# Designing an antibody Fv against a DeoR family regulator

The target is a DeoR family transcriptional regulator from Brochothrix thermosphacta, possibly a single domain of it: MLKEERHKLILNELDATGLFDLKAFSRAYEMSEMTLYRDLQYLETTGKLIRISGGAKLLPIDSCVVCHKQPQSKRQRITLHLISGVEKKACCAHCALIYLEKHMKEVQQIF

The starting Fv, numbered sequentially along its heavy (H:) and light (L:) chains, is: VH: EVQLLESGGGLVQPGGSLRLSCAASGFSFSLYIMSWVRQAPGKGLEWVSAIIGNKGRTYYADSVKGRFTISRDNSKNTLYLQMNSLRAEDTAVYYCARLRVSRGRYADLWGRGTLVTVSS VL: QSVLTQPPSVSAAPGQKVTISCSGSSSNIGKYGVSWYQQLPGTAPKLLIYDNSNRPSGIPDRFSGSKSGTSATLGITGLQTGDEADYYCGTWDSSGKYAVFGGGTKLTVL

This is the structural model for those sequences.
């Protein structure tokens, strides 16, 4: 199976179930665990998933853009509106400031 | 629309042969493990066979091993089941199914089925 | 003769709750995830539950699943006449290469 096909399959299963189990995939598709591990490393760098022990899960849309934690409440959540029209979430002021220091030119406003 | 459509069922005598087809549409067929599941009249579901990818391995239930051959043509989005040396106990509705993988494997998409009757 | 054992039939009135059991062994249900399938009269099976308790998109939350040890349970609440169907559990054999199904349970709503 080509790398691009393999990545598409991983993302399709994540979209369907929210979880990817590396050992289950390795057994079912008869692929090496090392190959799948490298695929997960790559896909994580693209921001499409977060690796967990034994696999991966989808990154929740309301996750903090810096620490990837879910906000404790909506009132404590900080929203960054980008010039592109995209919204990013930060769980606290510290994470929002970290994001701003690296992406100042891209951010239009903060709520 | 995502769907599977079986064809090729019919009446055949014991010892005869029949080839089933399953046309897939609306999804990237070549990516998925595909399978056949059968159901004898008034009976439960019985797994028959599975195939992993275009060059992937094939697996068969003991009841059909050596007589049935699963194959696929990814360029035509079609799964096949070649059934040889048919017996009366092979009489069933044959379903094509797509398998998905999470912690296990499960059939998330099924065709309508095609009836195979093996009778003298 | 199914490796997985289900009651042959269950019944309950509309609006009530019913459970359907699936008993296996440490080598199948104890080892692998369980799926549940609904087969309405004259139709193909349809996935209800995967990985013991997960519902695919489009399955209402009145369908639930659980697993304990070597047994799995499908729960259906708020029964409707349209739930009248055969229900099958499925999992994998000891090798993990071959699918196995329960013998099926006929649900009658009345």
């Amino acid at each position: 199976m080509l790398k691009e096909e393999r990545h598409k399959l991983i993302l399709n299963e994540l979209d369907a179930t929210g979880l990817f189990d590396l050992k289950a995939f390795s057994r079912a598709y008869e692929m090496s665990e090392m190959t799948l591990y490298r695929d997960l490393q790559y896909l994580e760098t693209t921001g499409k998933l977060i690796r967990i022990s034994g696999g991966a899960k989808l990154l929740p849309i309301d996750s903090c853009v810096v620490c990837h934690k879910q906000p404790q409440s909506k009132r404590q959540r900080i929203t960054l509106h980008l010039i592109s029209g995209v919204e990013k979430k930060a769980c606290c002021a510290h994470c929002a400031l970290i994001y701003l220091e690296k992406h100042m030119k891209e951010v239009q406003q903060i709520f | 629309e995502v769907q599977l459509l079986e064809s090729g069922g019919g009446l055949v005598q014991p010892g005869g042969s029949l080839r089933l087809s399953c046309a897939a549409s609306g999804f990237s067929f070549s990516l998925y493990i595909m399978s056949w599941v059968r159901q004898a009249p008034g009976k439960g579901l019985e797994w028959v066979s599975a195939i992993i990818g275009n060059k992937g391995r094939t697996y068969y239930a003991d009841s059909v091993k050596g007589r049935f051959t699963i194959s696929r043509d990814n360029s035509k989005n079609t799964l096949y089941l070649q059934m040889n040396s048919l017996r009366a106990e092979d009489t069933a509705v044959y379903y094509c199914a797509r398998l998905r993988v999470s912690r296990g494997r499960y059939a998330d998409l099924w065709g309508r089925g095609t009836l195979v009757t093996v009778s003298s | 003769q199914s490796v997985l054992t289900q009651p042959p039939s269950v019944s309950a009135a509309p609006g009530q709750k019913v459970t359907i059991s699936c008993s296996g062994s440490s080598s199948n249900i104890g080892k692998y995830g369980v799926s549940w399938y609904q087969q309405l009269p004259g139709t193909a099976p349809k996935l209800l539950i995967y990985d013991n308790s997960n519902r695919p998109s489009g399955i209402p939350d009145r369908f639930s699943g659980s697993k304990s040890g070597t047994s799995a349970t499908l729960g259906i609440t708020g029964l409707q006449t349209g739930d009248e169907a055969d229900y099958y559990c499925g999992t994998w054999d000891s090798s993990g290469k071959y699918a196995v199904f329960g013998g099926g349970t006929k649900l009658t709503v009345l």

Every structure here, and every gain, loss or tie in binding, is a computed estimate rather than a measurement.

1. The first variant applies H:Y59F + H:S102E to the starting design, which serves as the template. H:Y59 hydrogen-bonds to target E30, while H:S102 grazes target T17, D21 and A24. The pair is predicted to diminish binding sharply. No reliable pose emerges. A glutamate placed near the acidic D21 may be repelled, but the lost tyrosine hydroxyl cannot be judged separately.

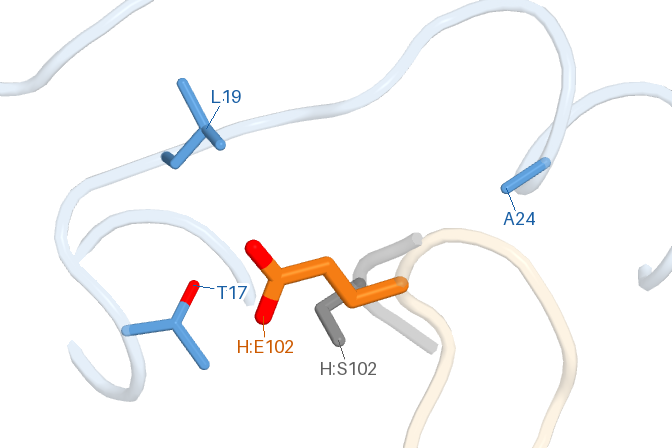
H:S102E near target T17, L19 and A24, with the old side chain gray, the new one orange and target residues blue. In every panel, a dashed line is a polar contact in that particular model; the description keeps to bonds found in a majority of the models.

2. H:Y59S + H:R105K replaces the same tyrosine and an arginine resting against target A28. Predicted binding stays about level, and the template is kept. Lysine still meets A28, whereas H:S59 makes no lasting contact. The tyrosine's bond to E30 therefore seems dispensable, which shifts suspicion in variant 1 toward H:S102E.

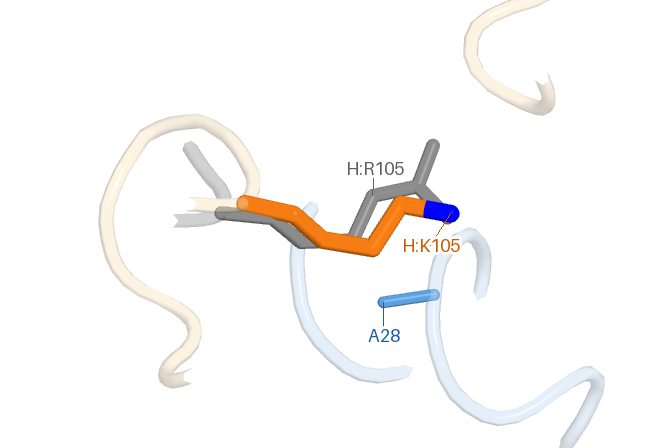
H:R105K beside target A28.

3. H:Y106L changes a CDR-H3 residue that only brushes target T17. This mutation is predicted to boost binding and enters the template. Leucine has no steady contact itself, but the H:V101 backbone gains a hydrogen bond to target E13, and H:R103 now packs against target L19. Removing the ring probably lets the loop settle more closely.

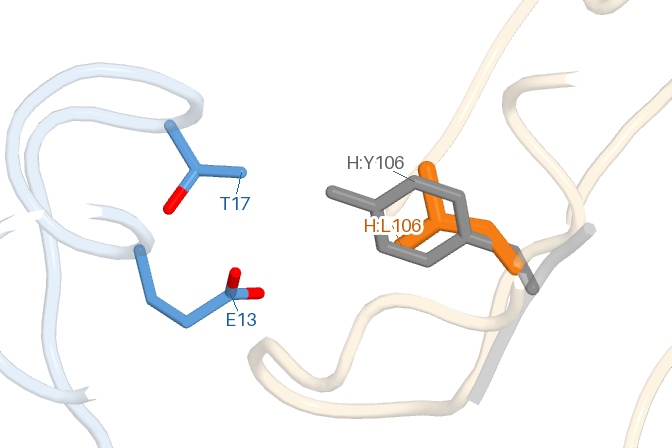
H:Y106L with target E13 and T17.

4. In H:S28T + H:L99E + H:R100T, the serine hydrogen-bonds to target K8 and the leucine skims Y29. The arginine lies against target E13 and A16, forming a salt bridge with E13. Together they are predicted to diminish binding greatly. H:T28 and H:E99 make no stable contacts, H:T100 touches E13 and T17, and H:V101 and H:R105 lose their packing on Y29 and A28. A charge replacing leucine at the base of CDR-H3 may unsettle the loop, though no mutation is isolated.

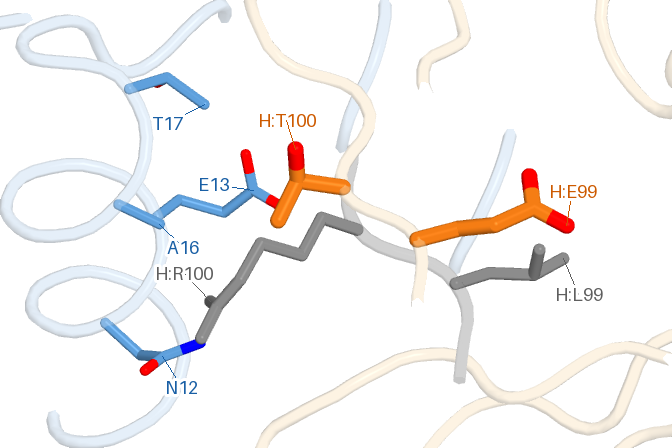
H:R100T and H:L99E with target N12, E13, A16 and T17.

5. H:I52V + H:R100T shortens an isoleucine packed against target Y29 and E30, and again removes the arginine paired with E13. The calculation points to greatly diminished binding. It yields no dependable pose, so contacts cannot explain the loss or apportion it.

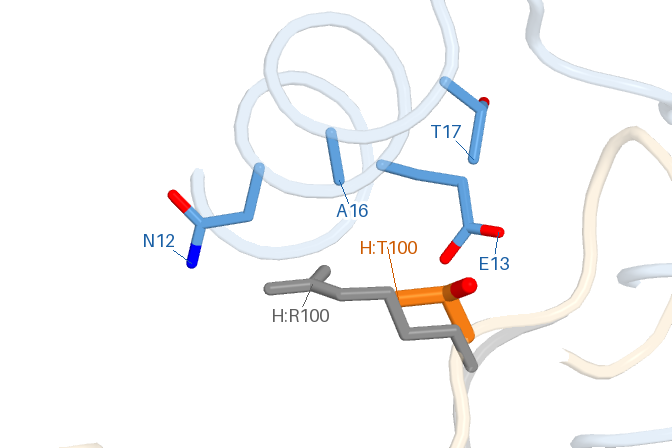
H:R100T with target N12, E13, A16 and T17.

6. H:R57K + H:R105Y exchanges two arginines, one salt-bridged to target E30 and the other against A28. A boost in binding is predicted, and both mutations are carried forward. Lysine preserves the salt bridge, while tyrosine has no persistent contact. H:V101 leaves target A24, but H:S102 gains a backbone hydrogen bond to E13 and packing on E13 and F20. The benefit may again come from reseating CDR-H3.

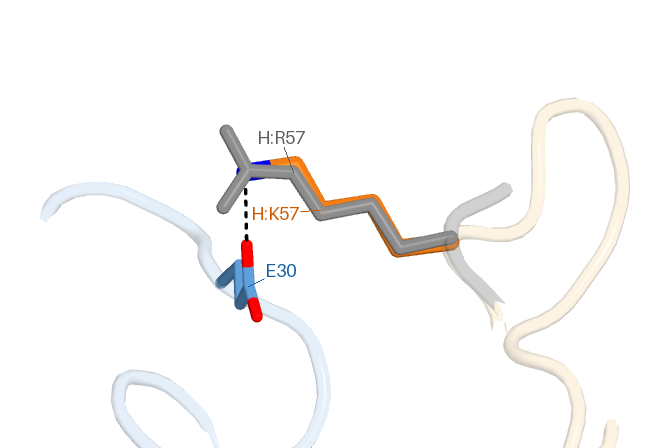
H:R57K beside target E30.

7. Next comes H:I52V + H:N54G + H:K57R. The isoleucine covers target Y29 and E30, the asparagine grazes E5, and the lysine pairs with E30. Binding is predicted to be essentially unchanged, so the template stands. Valine keeps only Y29, arginine retains the salt bridge, and H:V101 trades Y29 for A24. H:I52V is thus tolerated in this setting.

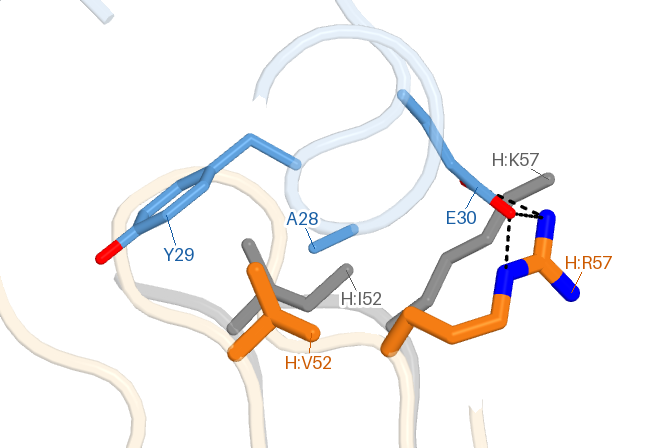
H:I52V and H:K57R with target A28, Y29 and E30.

8. H:S28T + H:K57R alters the partners of target K8 and E30. The prediction shows no appreciable change, and neither mutation is adopted. Threonine keeps the hydrogen bond and arginine the salt bridge. Either positive side chain appears to suit E30, suggesting that H:R105Y drove the gain in variant 6.

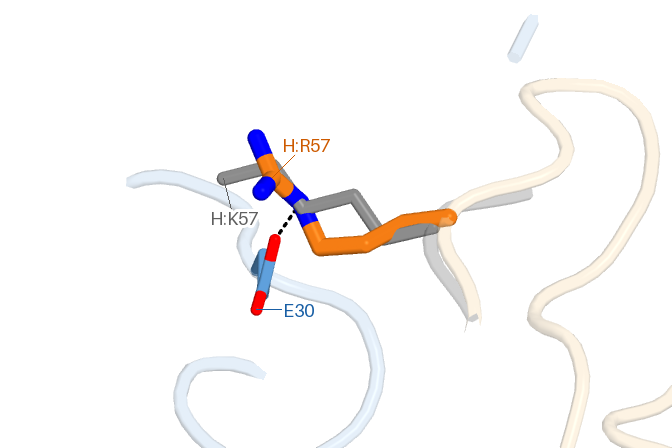
H:K57R beside target E30.

9. Consider H:S102A + H:L106P + L:Y50F. The serine now hydrogen-bonds to target E13 and the D21 backbone and packs on F20. The leucine grazes target T17, and L:Y50 rests against it. This variant is predicted to diminish binding severely. L:F50 keeps its contact, but H:A102 merely brushes T17, and H:R103 loses T17 and L19. Both the missing serine hydroxyl and proline's backbone constraint could dislodge the loop.

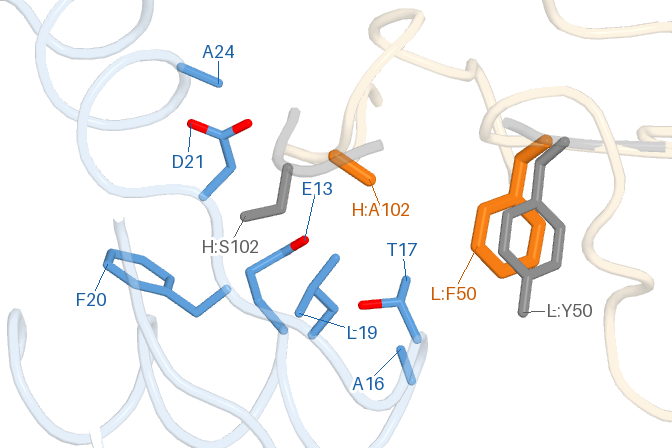
H:S102A and L:Y50F with target E13, T17, F20, D21 and neighbors.

10. H:I33F + H:Y59L + L:W92N replaces an isoleucine lying on target A28 and Y29, the tyrosine bonded to E30, and a tryptophan at the fringe of R27. Predicted binding drops steeply, and no credible pose remains. Phenylalanine may be too bulky for the isoleucine's place, although either accompanying mutation could contribute.

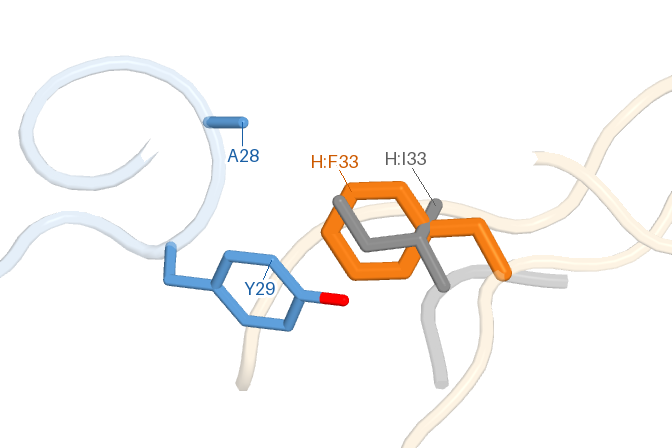
H:I33F beside target A28 and Y29.

11. H:R100N + H:S102Y changes two residues that engage target E13, one by a salt bridge and one by hydrogen bonds. Sharply diminished binding is the predicted result. With no trustworthy pose to inspect, one can only infer that a tyrosine ring may not fit the serine's niche among E13, F20 and D21.

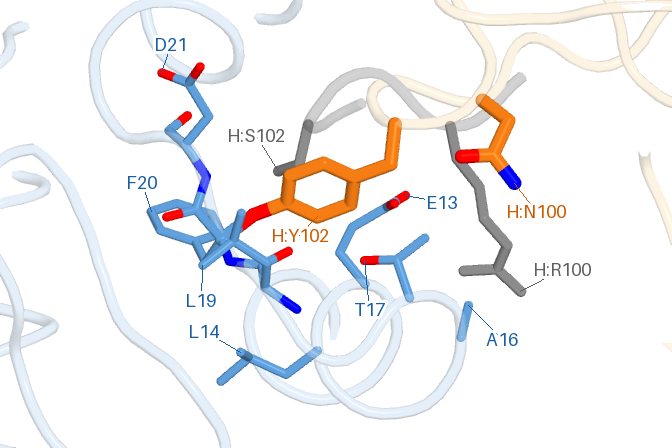
H:S102Y and H:R100N with target E13, A16, T17, F20, D21 and neighbors.

12. H:I33L + H:R100I + H:S102F revisits those two E13 partners and the isoleucine on target A28 and Y29. The combination is predicted to diminish binding heavily. H:L33 keeps only Y29, H:I100 packs without a salt bridge, and H:F102 lies against T17 and L19, outside the serine's niche. New backbone bonds from CDR-H2 to A28 and Y29 apparently cannot offset the polar contacts lost by CDR-H3.

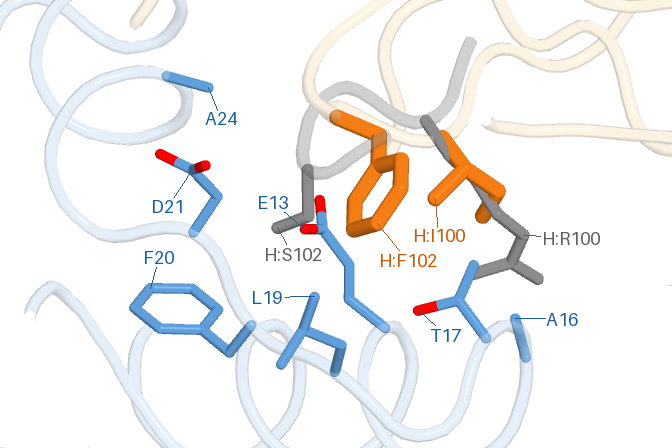
H:S102F and H:R100I with target E13, A16, T17, L19 and neighbors.

13. H:L31I + H:I52S + H:S102V alters three separate contacts: leucine on target E5, K8 and L9, isoleucine on Y29 and E30, and serine between E13 and D21. A large loss of binding is predicted. No convincing pose is found. Valine is modest in size, but it branches close to the backbone and lacks a hydroxyl, which may matter alongside the other two mutations.

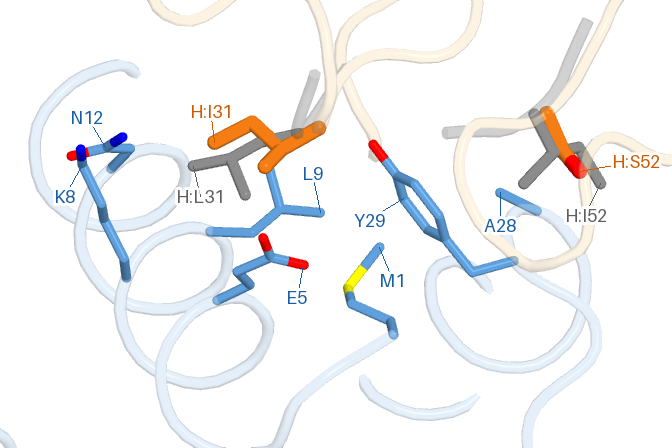
H:L31I and H:I52S with target E5, K8, L9, Y29 and neighbors.

14. H:L31V + H:S102E + L:Y32D changes the same leucine and serine, plus a tyrosine that skims target R27. These mutations are predicted to diminish binding drastically, leaving no well-defined pose. As in variant 1, glutamate would face the acidic E13 and D21, so repulsion is plausible but unproven.

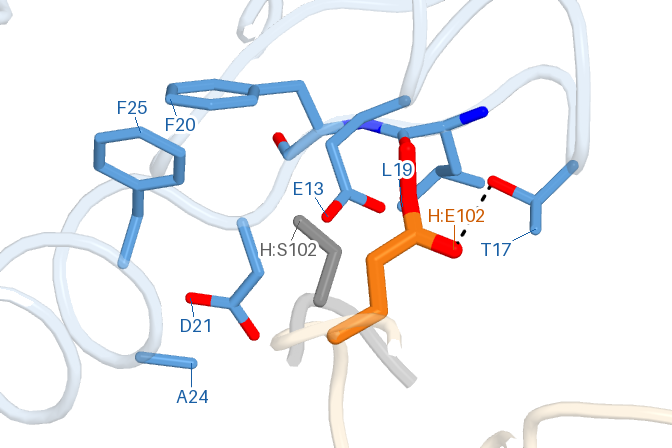
H:S102E with target E13, F20, D21 and neighbors.

15. In H:N54G + H:K57R + H:R100T, the asparagine brushes target E5, while the lysine and arginine form salt bridges with E30 and E13. The set is predicted to boost binding and becomes the template. H:R57 holds E30, and H:T100 packs on E13 and T17. H:L31 and H:Y32 close in on target N12, while CDR-H1 gives up contacts with E5, K8 and Y29. The shorter threonine may permit this shift. Since the other two mutations appeared in neutral variants, it is the likeliest contributor, but its presence in variants 4 and 5 shows that context matters.

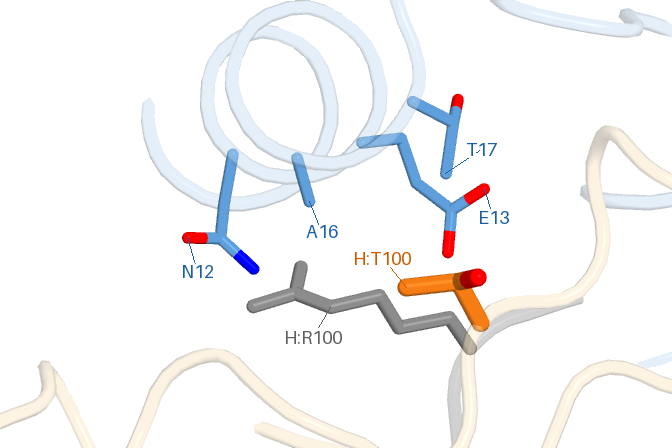
H:R100T with target N12, E13, A16 and T17.

16. H:S102T + L:G96A adds a methyl group to each of two residues, the serine bonded to target E13 and D21 and a glycine grazing R27. Even so, the pair is predicted to diminish binding strongly. No reliable pose results. Threonine retains a hydroxyl, so the serine's site may also be very tight, unless alanine is disturbing the light-chain loop.

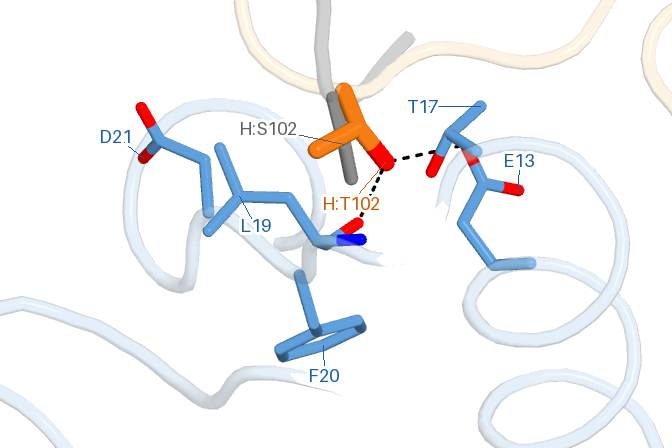
H:S102T with target E13, T17, L19, F20 and D21.

17. H:T100K + L:K97R replaces the threonine on target E13 and T17 and a lysine that packs on R27 and salt-bridges E30. Predicted binding is diminished, so the template stays. L:R97 keeps those contacts and adds a bond to the R27 backbone. H:K100 touches E13 and A16 without a salt bridge, and CDR-H1 slips from N12 back toward E5, K8 and L9. A long side chain here seems to undo the shift seen in variant 15.

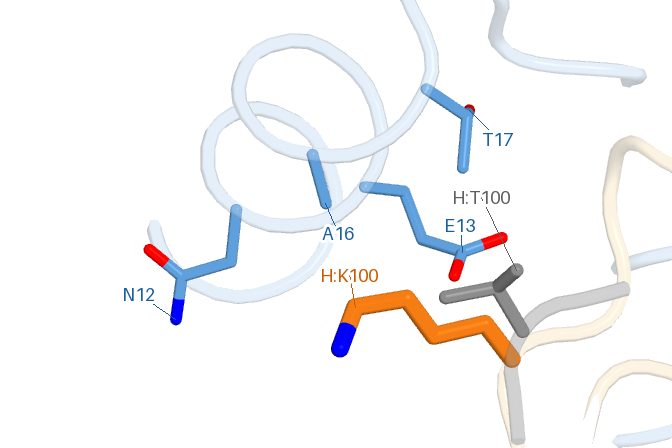
H:T100K with target N12, E13, A16 and T17.

The best design is variant 15, carrying H:N54G + H:R100T + H:R105Y + H:Y106L, with H:R57 restored. It has a confidently modelled interface and is predicted to bind far better than the start: VH: EVQLLESGGGLVQPGGSLRLSCAASGFSFSLYIMSWVRQAPGKGLEWVSAIIGGKGRTYYADSVKGRFTISRDNSKNTLYLQMNSLRAEDTAVYYCARLTVSRGYLADLWGRGTLVTVSS VL: QSVLTQPPSVSAAPGQKVTISCSGSSSNIGKYGVSWYQQLPGTAPKLLIYDNSNRPSGIPDRFSGSKSGTSATLGITGLQTGDEADYYCGTWDSSGKYAVFGGGTKLTVL

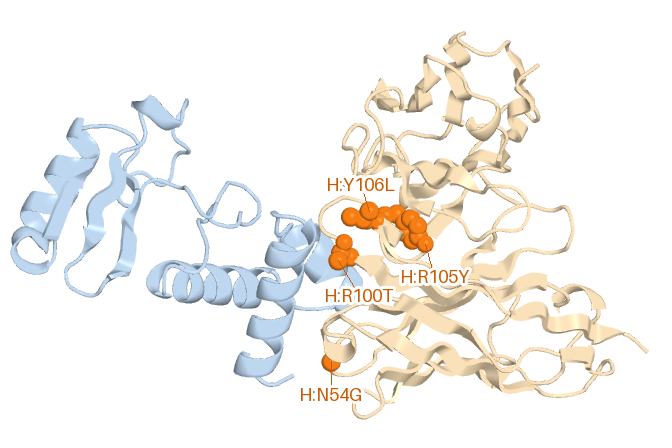
The final complex, with the target pale blue, the binder pale orange and side chains that differ from the start as orange spheres.

The predictions favor a CDR-H3 seated closely against target E13 and the T17 to D21 stretch. H:S102 supplies a small hydrogen-bonding side chain, H:V101 packs on A24 and F25, and H:R103 reaches T17 and L19. Threonine appears to suit H:100, while H:Y105 and H:L106 seem to help indirectly. Around this center, the models favor aliphatic H:L31 against target K8, L9 and N12, aromatic H:Y32 against N12 and A16, and aliphatic H:I33 and H:I52 against Y29. Target E30 is matched by positive charges at H:57, either arginine or lysine, and at L:97.

Above all, avoid replacing H:S102: every variant that does so is predicted to lose heavily, although each also carries other mutations. With the same caveat, the predictions discourage glutamate at H:99, proline at H:106, substitutions at H:31 or H:33, and lysine in place of H:T100.